# Changes to a minibinder against a Devosia flagellar FlbD family protein

Target, a flagellar FlbD family protein from Devosia: MQIIKLTSAVASARPTVYVNVDHIISFSDQAGGCQLRVTGGNNVVAVKETAETVARLIEHAARSQTE

Starting binder: SLSEEEAIALAERRLRAHLPMLPGVPRGGKVFVALPNDGVSAREARRIRRRLARVLRRNRVVTRGLRARLFRASPREPRPLVASFDFRNLRRVQ

Structure prediction before any mutation:
């Protein structure tokens, strides 16, 4: 499975958020970063990366698969 | 894998579910809708783009562009990869 590492926008919480690419539903820019909708559990994740950066991380993760 | 009808329905459902977040999108911001990339051709992507554009128009959202991105590292990889459609320069029409 392909995982990307993002930075949580929620203050004082653990700053690292690991997101399975296959679970991403949609994401969009917001002030200060990006919001993602993901399957399962909590459906919305706020991160400091822009939507374009998230898209590029997804692309990079897809290209980096070696197994 | 998804049929064309299933892929379109999924893309529309995901965009509709994301509509409540649009007020928080800054001017010129981008919205991406992910779609499992298993079996989606360029022709299918164009059809899906047209259907998603219709959803935006019906919800009074204007965009300067809609692009499809297909994330596939290798044509031989059997696992589905995310296909995404980005919406650029969003604004609401009053």
């Amino acid at each position: 499975m392909q995982i990307i590492k993002l930075t949580s926008a929620v203050a004082s919480a653990r700053p690292t958020v690991y997101v399975n690419v296959d679970h991403i539903i949609s994401f969009s820019d917001q002030a200060g970063g990006c919001q993602l909708r993901v399957t399962g559990g909590n459906n919305v994740v706020a991160v400091k990366e822009t939507a374009e950066t998230v898209a590029r991380l997804i692309e990079h993760a897809a290209r980096s698969q070696t197994e | 894998s998804l049929s064309e009808e299933e892929a379109i329905a999924l893309a529309e459902r995901r965009l509709r579910a994301h509509l409540p977040m649009l007020p928080g999108v800054p001017r010129g911001g981008k919205v991406f809708v992910a779609l499992p990339n298993d079996g989606v051709s360029a022709r299918e992507a164009r059809r899906i783009r047209r259907r998603l554009a219709r959803v935006l128009r019906r919800n009074r959202v204007v965009t300067r562009g809609l692009r499809a991105r297909l994330f596939r590292a290798s044509p031989r990889e059997p696992r589905p990869l995310v296909a995404s459609f980005d919406f650029r320069n969003l604004r609401r029409v009053q």

All structures and effects on binding described here were predicted by computation, and none was measured experimentally.

## 1. Mutant R14V/F32I/V82I

R14V/F32I/V82I was predicted to impair binding severely. In the parent sequence, binder F32, on the first strand, had paired its backbone with target F27 and laid its ring against F27, A51, E52 and A55. Binder R14 had touched target I25, and binder V82 had touched target V21 and I58. The mutant could not be placed reliably, perhaps because isoleucine cannot cover the same surface as a flat ring.

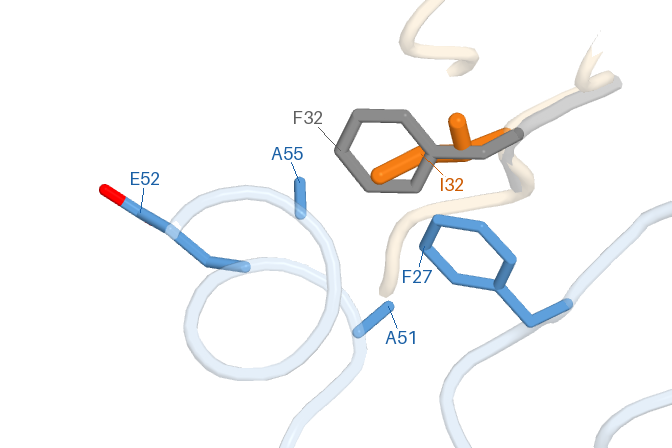
F32I beside target F27, A51, E52 and A55, with the old side chain gray, the new one orange and target residues blue. Here and below, any dashes link polar atoms that lie close in one sampled model; a bond that most other predictions lack is treated as absent in the text.

## 2. Mutant A17E/H18N/E77R

The modelled interface deteriorated sharply with A17E/H18N/E77R. H18, on the binder's first helix, had hydrogen-bonded to target S26 and S28 and rested against F27 and R37, whereas the smaller asparagine kept only the S26 bond. Binder E17 merely grazed the target. Binder R77 bonded to the target's Q65 backbone, but binder K30 lost its salt bridge to target E52.

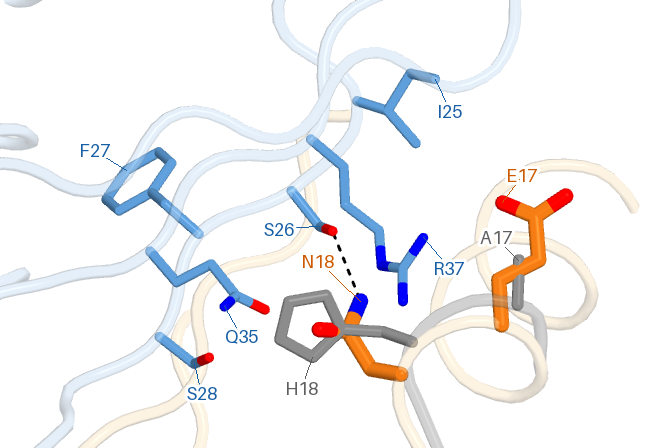
H18N and A17E with target S26, S28 and R37.

## 3. Mutant R14Y/M21E/A34I

R14Y/M21E/A34I was expected to be a far weaker binder, and no dependable binding position emerged. Binder M21 had lain against target R37 and V44, while binder A34 had touched target I24 and paired backbones with I25. Added bulk at this strand pairing may have interfered, although no change was tested alone.

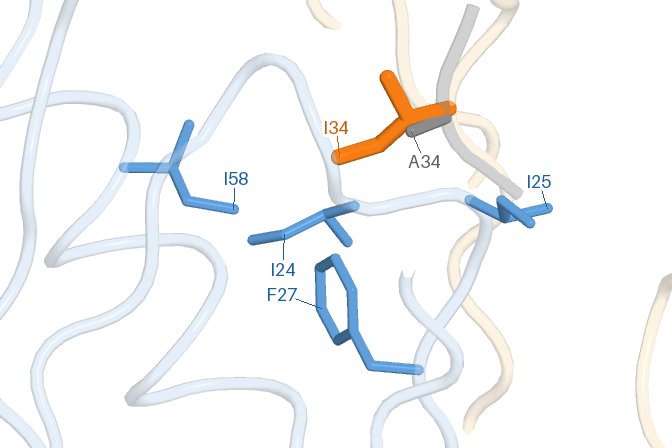
A34I with target I24, I25, F27 and I58.

## 4. Mutant R14N/A73R/S84L

R14N/A73R/S84L was predicted to improve binding and became the parent sequence. On the binder's fourth strand, S84 had made no lasting contact, but leucine reached target F27, A55 and I58, plausibly burying more of this hydrophobic patch. Binder R73 extended from its loop to target Q65 and T66, and binder N14 still touched target I25. The binder's A17 backbone also bonded to target R37, and its P36 met target D22. The changes shared the credit.

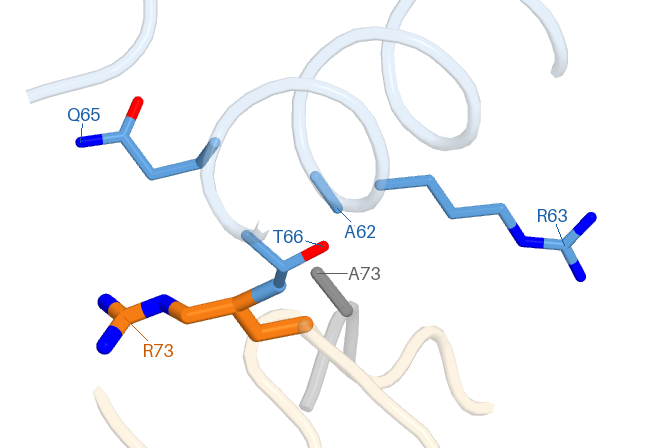
A73R with target A62, R63, Q65 and T66.

## 5. Mutant M21L/G24D/T63Y

Predicted binding was essentially unchanged by M21L/G24D/T63Y, so the parent sequence stayed. Binder L21 preserved methionine's contacts with target Q35, R37 and V44. Binder D24 added a hydrogen bond to target Q35, with no net benefit here. Binder position 63 stayed clear of the target.

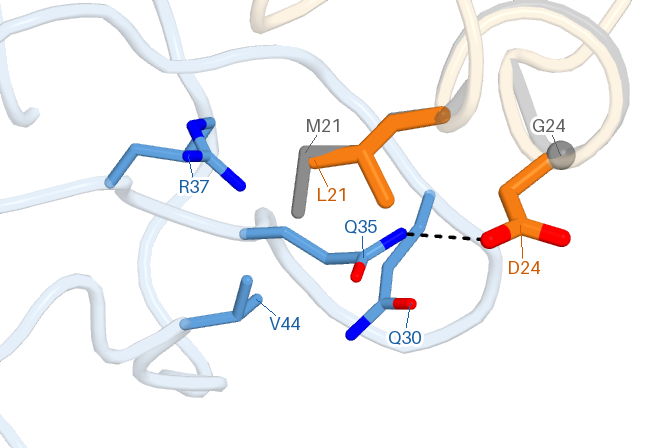
M21L and G24D with target Q35, R37 and V44.

## 6. Mutant M21Q/V33M/R88D

M21Q/V33M/R88D was expected to leave affinity about the same and was not kept. Binder Q21 retained target R37 but let go of Q35 and V44, while binder positions 33 and 88 remained peripheral. The binder's K30 salt bridge and its A17 and P36 contacts also disappeared, so the contacts did not explain the tie.

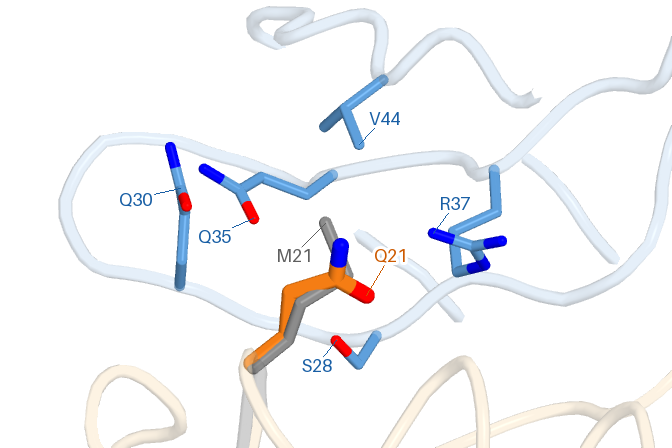
M21Q with target Q35, R37 and V44.

## 7. Mutant G24Q/V31L/P36D

G24Q/V31L/P36D was expected to reduce affinity. Binder Q24 bonded to target Q35, and binder L31 touched target S28 as valine had. In the binder loop, however, D36 put a negative charge beside target D22, where proline had fitted, making repulsion a plausible contributor. Binder V82 also lost target I58.

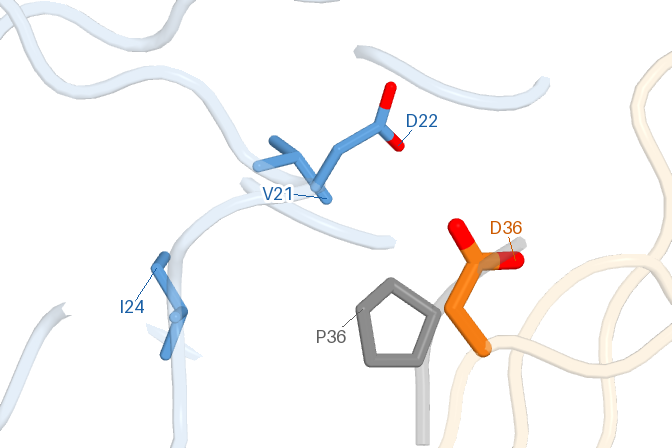
P36D with target V21, D22 and I24.

## 8. Mutant N14L/H18M/F32N

N14L/H18M/F32N was expected to be a much weaker binder, and its placement on the target was uncertain. Methionine lacks the ring nitrogens through which binder H18 had bonded to target S26 and S28. Asparagine offers little of the nonpolar surface that binder F32 had presented to target F27 and A55. Either loss could have mattered.

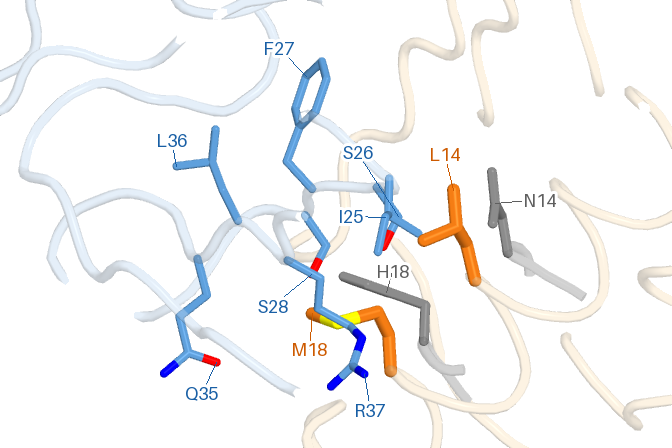
H18M and N14L laid onto the earlier design's pose, with target I25, S26 and S28.

## 9. Mutant K30S/F32L/A34S

K30S/F32L/A34S was predicted to impair binding greatly, leaving no trustworthy complex. All the changes lay on the binder strand that paired with the target. Serine could not replace binder K30's salt bridge to target E52, leucine removed the ring at 32, and binder S34 brought a hydroxyl to the position facing target I24.

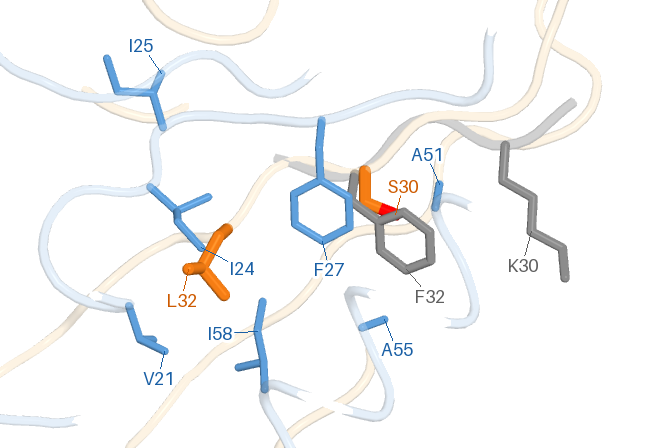
F32L and K30S laid onto the earlier design's pose, with target F27, A51 and A55.

## 10. Mutant V31I/A34P/R73G

With V31I/A34P/R73G, the modelled interface deteriorated. Binder P34 touched target I24 and F27, but proline has no backbone NH, and the pairing with target I25 vanished. Binder G73 gave up target Q65 and T66, while binder I31 kept target S28. Binder F71 and L84 also lost hydrophobic contacts.

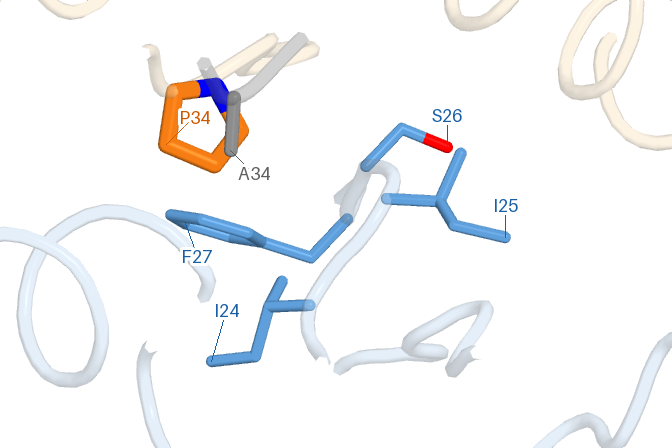
A34P with target I24, I25 and F27.

## 11. Mutant P26D/R69K/R73S

P26D/R69K/R73S was expected to reduce affinity greatly. Binder P26 had rested against target D29 and Q30, but aspartate held no contact, possibly repelled by D29. Binder S73 no longer reached target Q65 and T66. On the binder's third strand, K69 preserved the salt bridge to target E52, which pointed toward the loop changes.

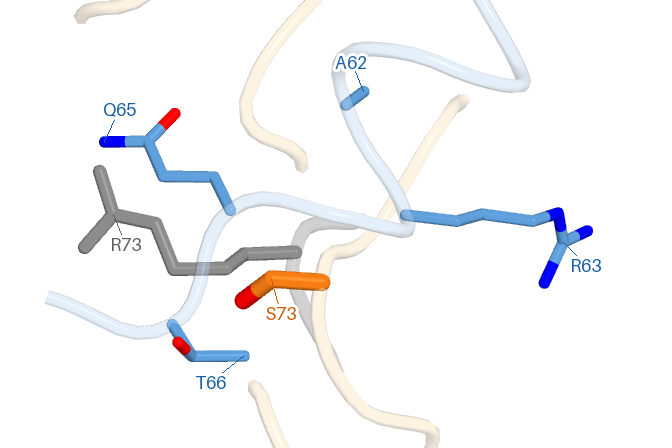
R73S with target A62, R63, Q65 and T66.

## 12. Mutant H18R/A34I/P36L

The modelled interface deteriorated markedly under H18R/A34I/P36L, although each new side chain found partners. Binder R18 traded the hydrogen bond to target S26 for bonds to Q35, binder I34 reached target I58, and binder L36 reached target V21. Meanwhile, binder M21 lost target Q35 and R37, and binder F32 lost target E52. The larger residues may have displaced their neighbours.

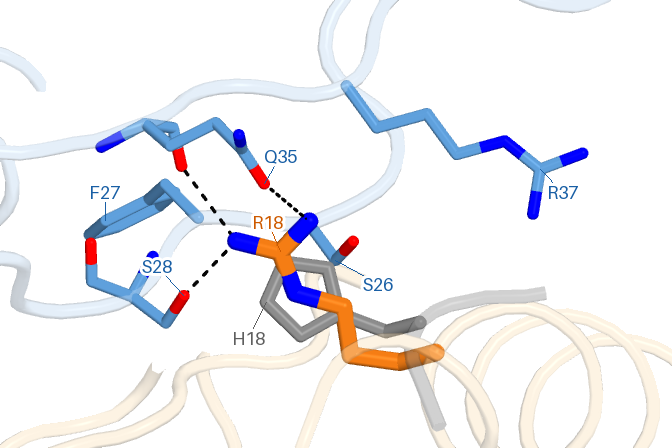
H18R with target S26, S28 and Q35.

## 13. Mutant R69K/R72N/R73I

R69K/R72N/R73I was predicted to impair binding. This time binder K69 formed no salt bridge to target E52, suggesting that lysine held it less dependably than arginine. In the binder loop, N72 drifted clear and I73 only brushed target R63, abandoning Q65 and T66.

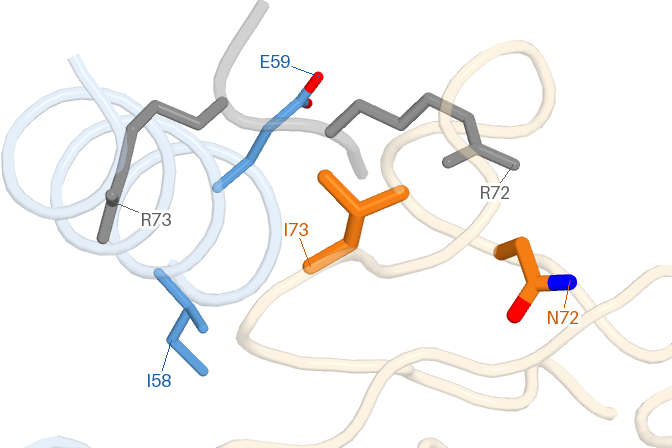
R73I and R72N with target I58 and E59, the old binder laid onto the new pose.

## 14. Mutant N14D/P36S/R76Y

N14D/P36S/R76Y was expected to be a far weaker binder. Binder D14 left target I25, a nonpolar neighbour poorly suited to a carboxylate, and binder S36 left target D22. Binder position 76 had no lasting contact either way. The binder's L81 and V82 also separated from target A62 and I58, suggesting a wider shift.

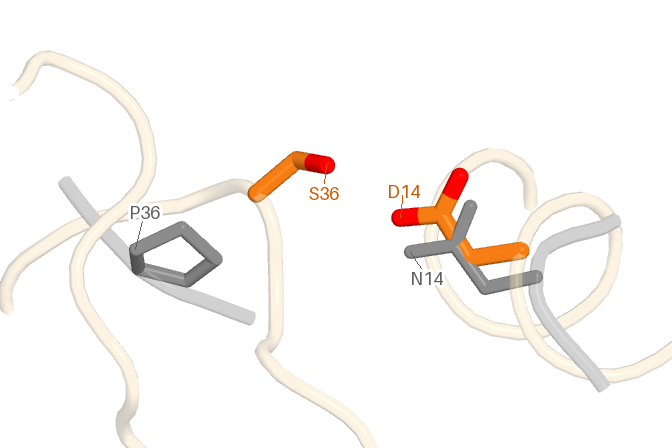
P36S and N14D, the old binder laid onto the new pose, with no target residue close enough to draw.

## 15. Mutant M21Q/R69K/L84K

A large drop in affinity was predicted for M21Q/R69K/L84K. Binder K84 abandoned target F27, A55 and I58, probably because a charge suited that patch poorly. Binder Q21 only skimmed the target, and neither binder K69 nor K30 formed a salt bridge to target E52. M21Q had been tolerated in mutant 6, making the lysine changes likelier causes.

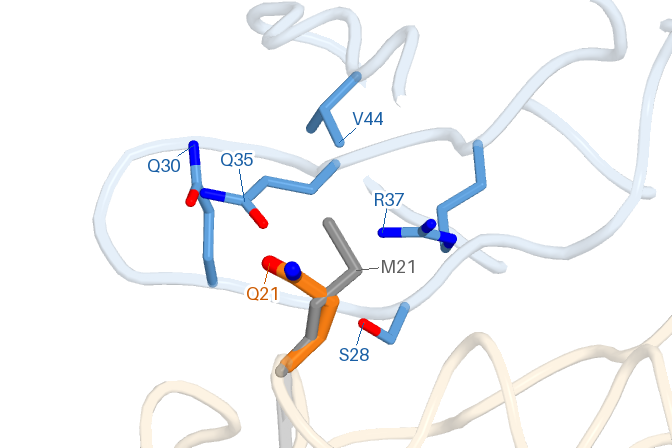
M21Q with target S28, Q35, R37 and V44.

## 16. Mutant M21L/G24D/N89Q

M21L/G24D/N89Q was expected to enhance affinity and became the parent sequence. Binder L21 held target Q35, R37 and V44, and binder D24 accepted a hydrogen bond from target Q35, although binder L84 lost target I58. Mutant 5 had carried the same pair without benefit, alongside T63Y instead of N89Q. Neither binder position 63 nor 89 engaged the target, so the contacts left the difference unexplained.

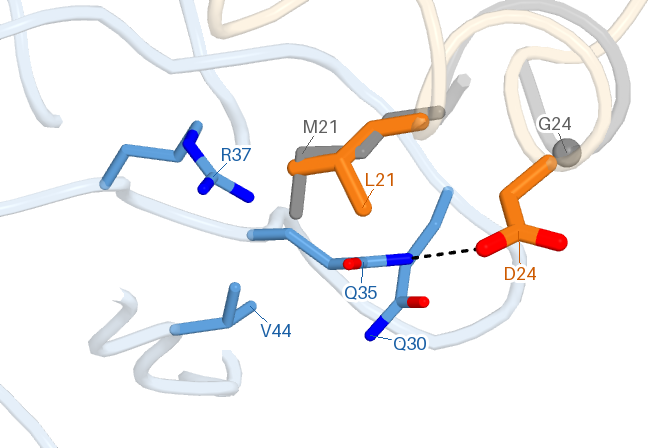
M21L and G24D with target Q30, Q35, R37 and V44.

## 17. Mutant L21R/P36S/R69M

L21R/P36S/R69M was predicted to impair binding severely. Binder R21 kept target Q35 but lost V44 and R37, whose like charge may have repelled it. Binder S36 gave up proline's fit against target V21 and D22, and uncharged binder M69 could not form the salt bridge to target E52.

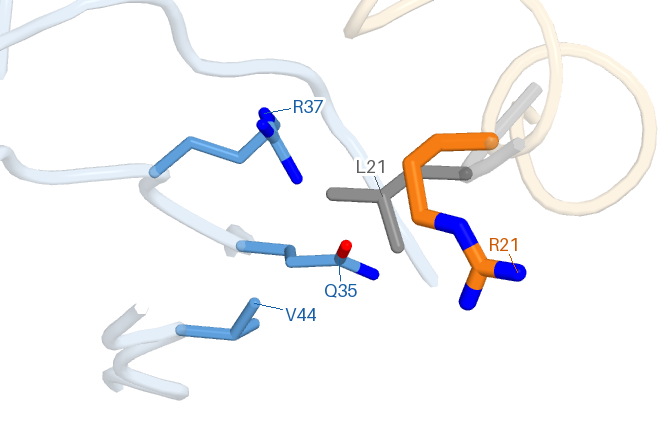
L21R with target Q35, R37 and V44.

## 18. Mutant N14L/V31S/L84F

The modelled interface deteriorated greatly with N14L/V31S/L84F. Binder L14 kept target I25, and binder F84 covered target F27, A55 and I58, but binder S31 scarcely reached target S28. The binder's A34, P36 and V82 lost target I24, D22 and I58, respectively. Crowding by the new ring or a less stable strand at 31 could have been responsible.

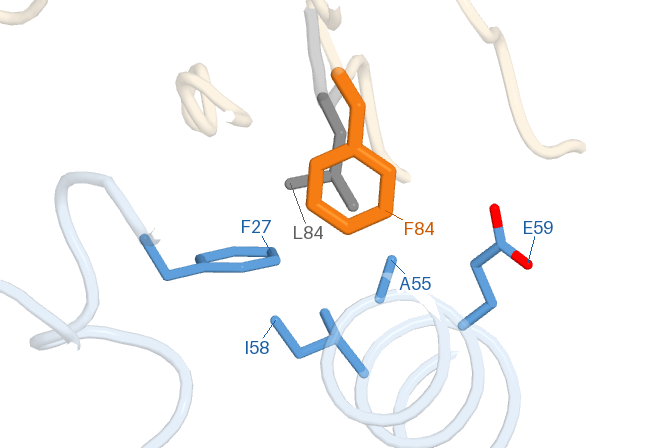
L84F with target F27, A55, I58 and E59.

## 19. Mutant V25L/G29A/R69L

V25L/G29A/R69L was expected to be a much weaker binder. Binder positions 25 and 29 still only brushed target D29, while binder L69 lost the salt bridge to target E52. Binder L21 also lost target Q35 and V44, perhaps because the added bulk nudged the first helix.

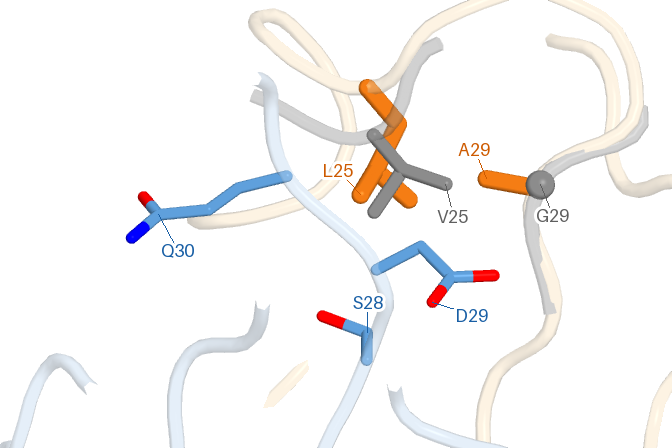
V25L and G29A with target S28, D29 and Q30.

## What the predictions favor against this target

The best design was mutant 16, which combined R14N/A73R/S84L with M21L/G24D/N89Q and was expected to be a far stronger binder than the starting sequence.

Final binder: SLSEEEAIALAERNLRAHLPLLPDVPRGGKVFVALPNDGVSAREARRIRRRLARVLRRNRVVTRGLRARLFRRSPREPRPLVALFDFRQLRRVQ

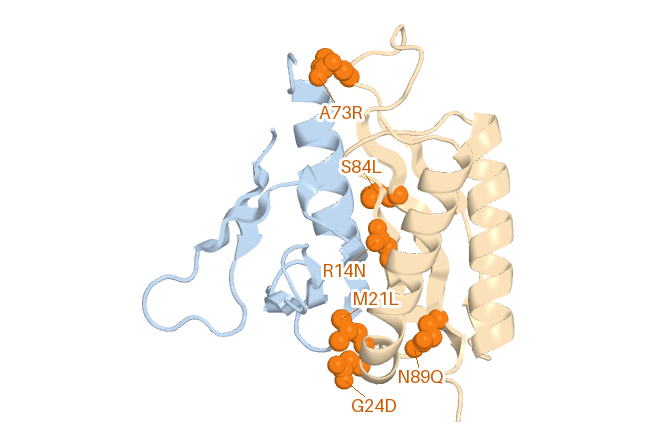
The final complex, with the target pale blue, the binder pale orange and side chains that differ from the start as orange spheres.

Because changes always came in groups, preferences at single positions remained inferences. The predictions favored a binder strand at 30–34 pairing with the backbone of target I25, F27 and D29, with phenylalanine at 32 and a small alanine at 34. Binder L84, V82, F71 and L81 covered the adjoining target surface around F27, A55, I58 and A62, while binder K30 and R69 supplied positive charge to target E52.

On the binder's first helix, the favored residues were asparagine at 14 beside target I25, histidine at 18 for target S26 and S28, leucine or methionine at 21 against target R37 and V44, and aspartate at 24 for target Q35. Prolines suited binder loop positions 26 and 36. Binder R73 was also favored, although its contacts did not persist in the final model.

The predictions argued against replacing binder H18, F32, A34 or R69, placing acids at binder positions 14, 26 or 36, and adding charge at 21 or 84. Bulkier side chains that gained contacts of their own often came with losses elsewhere and weaker predicted binding.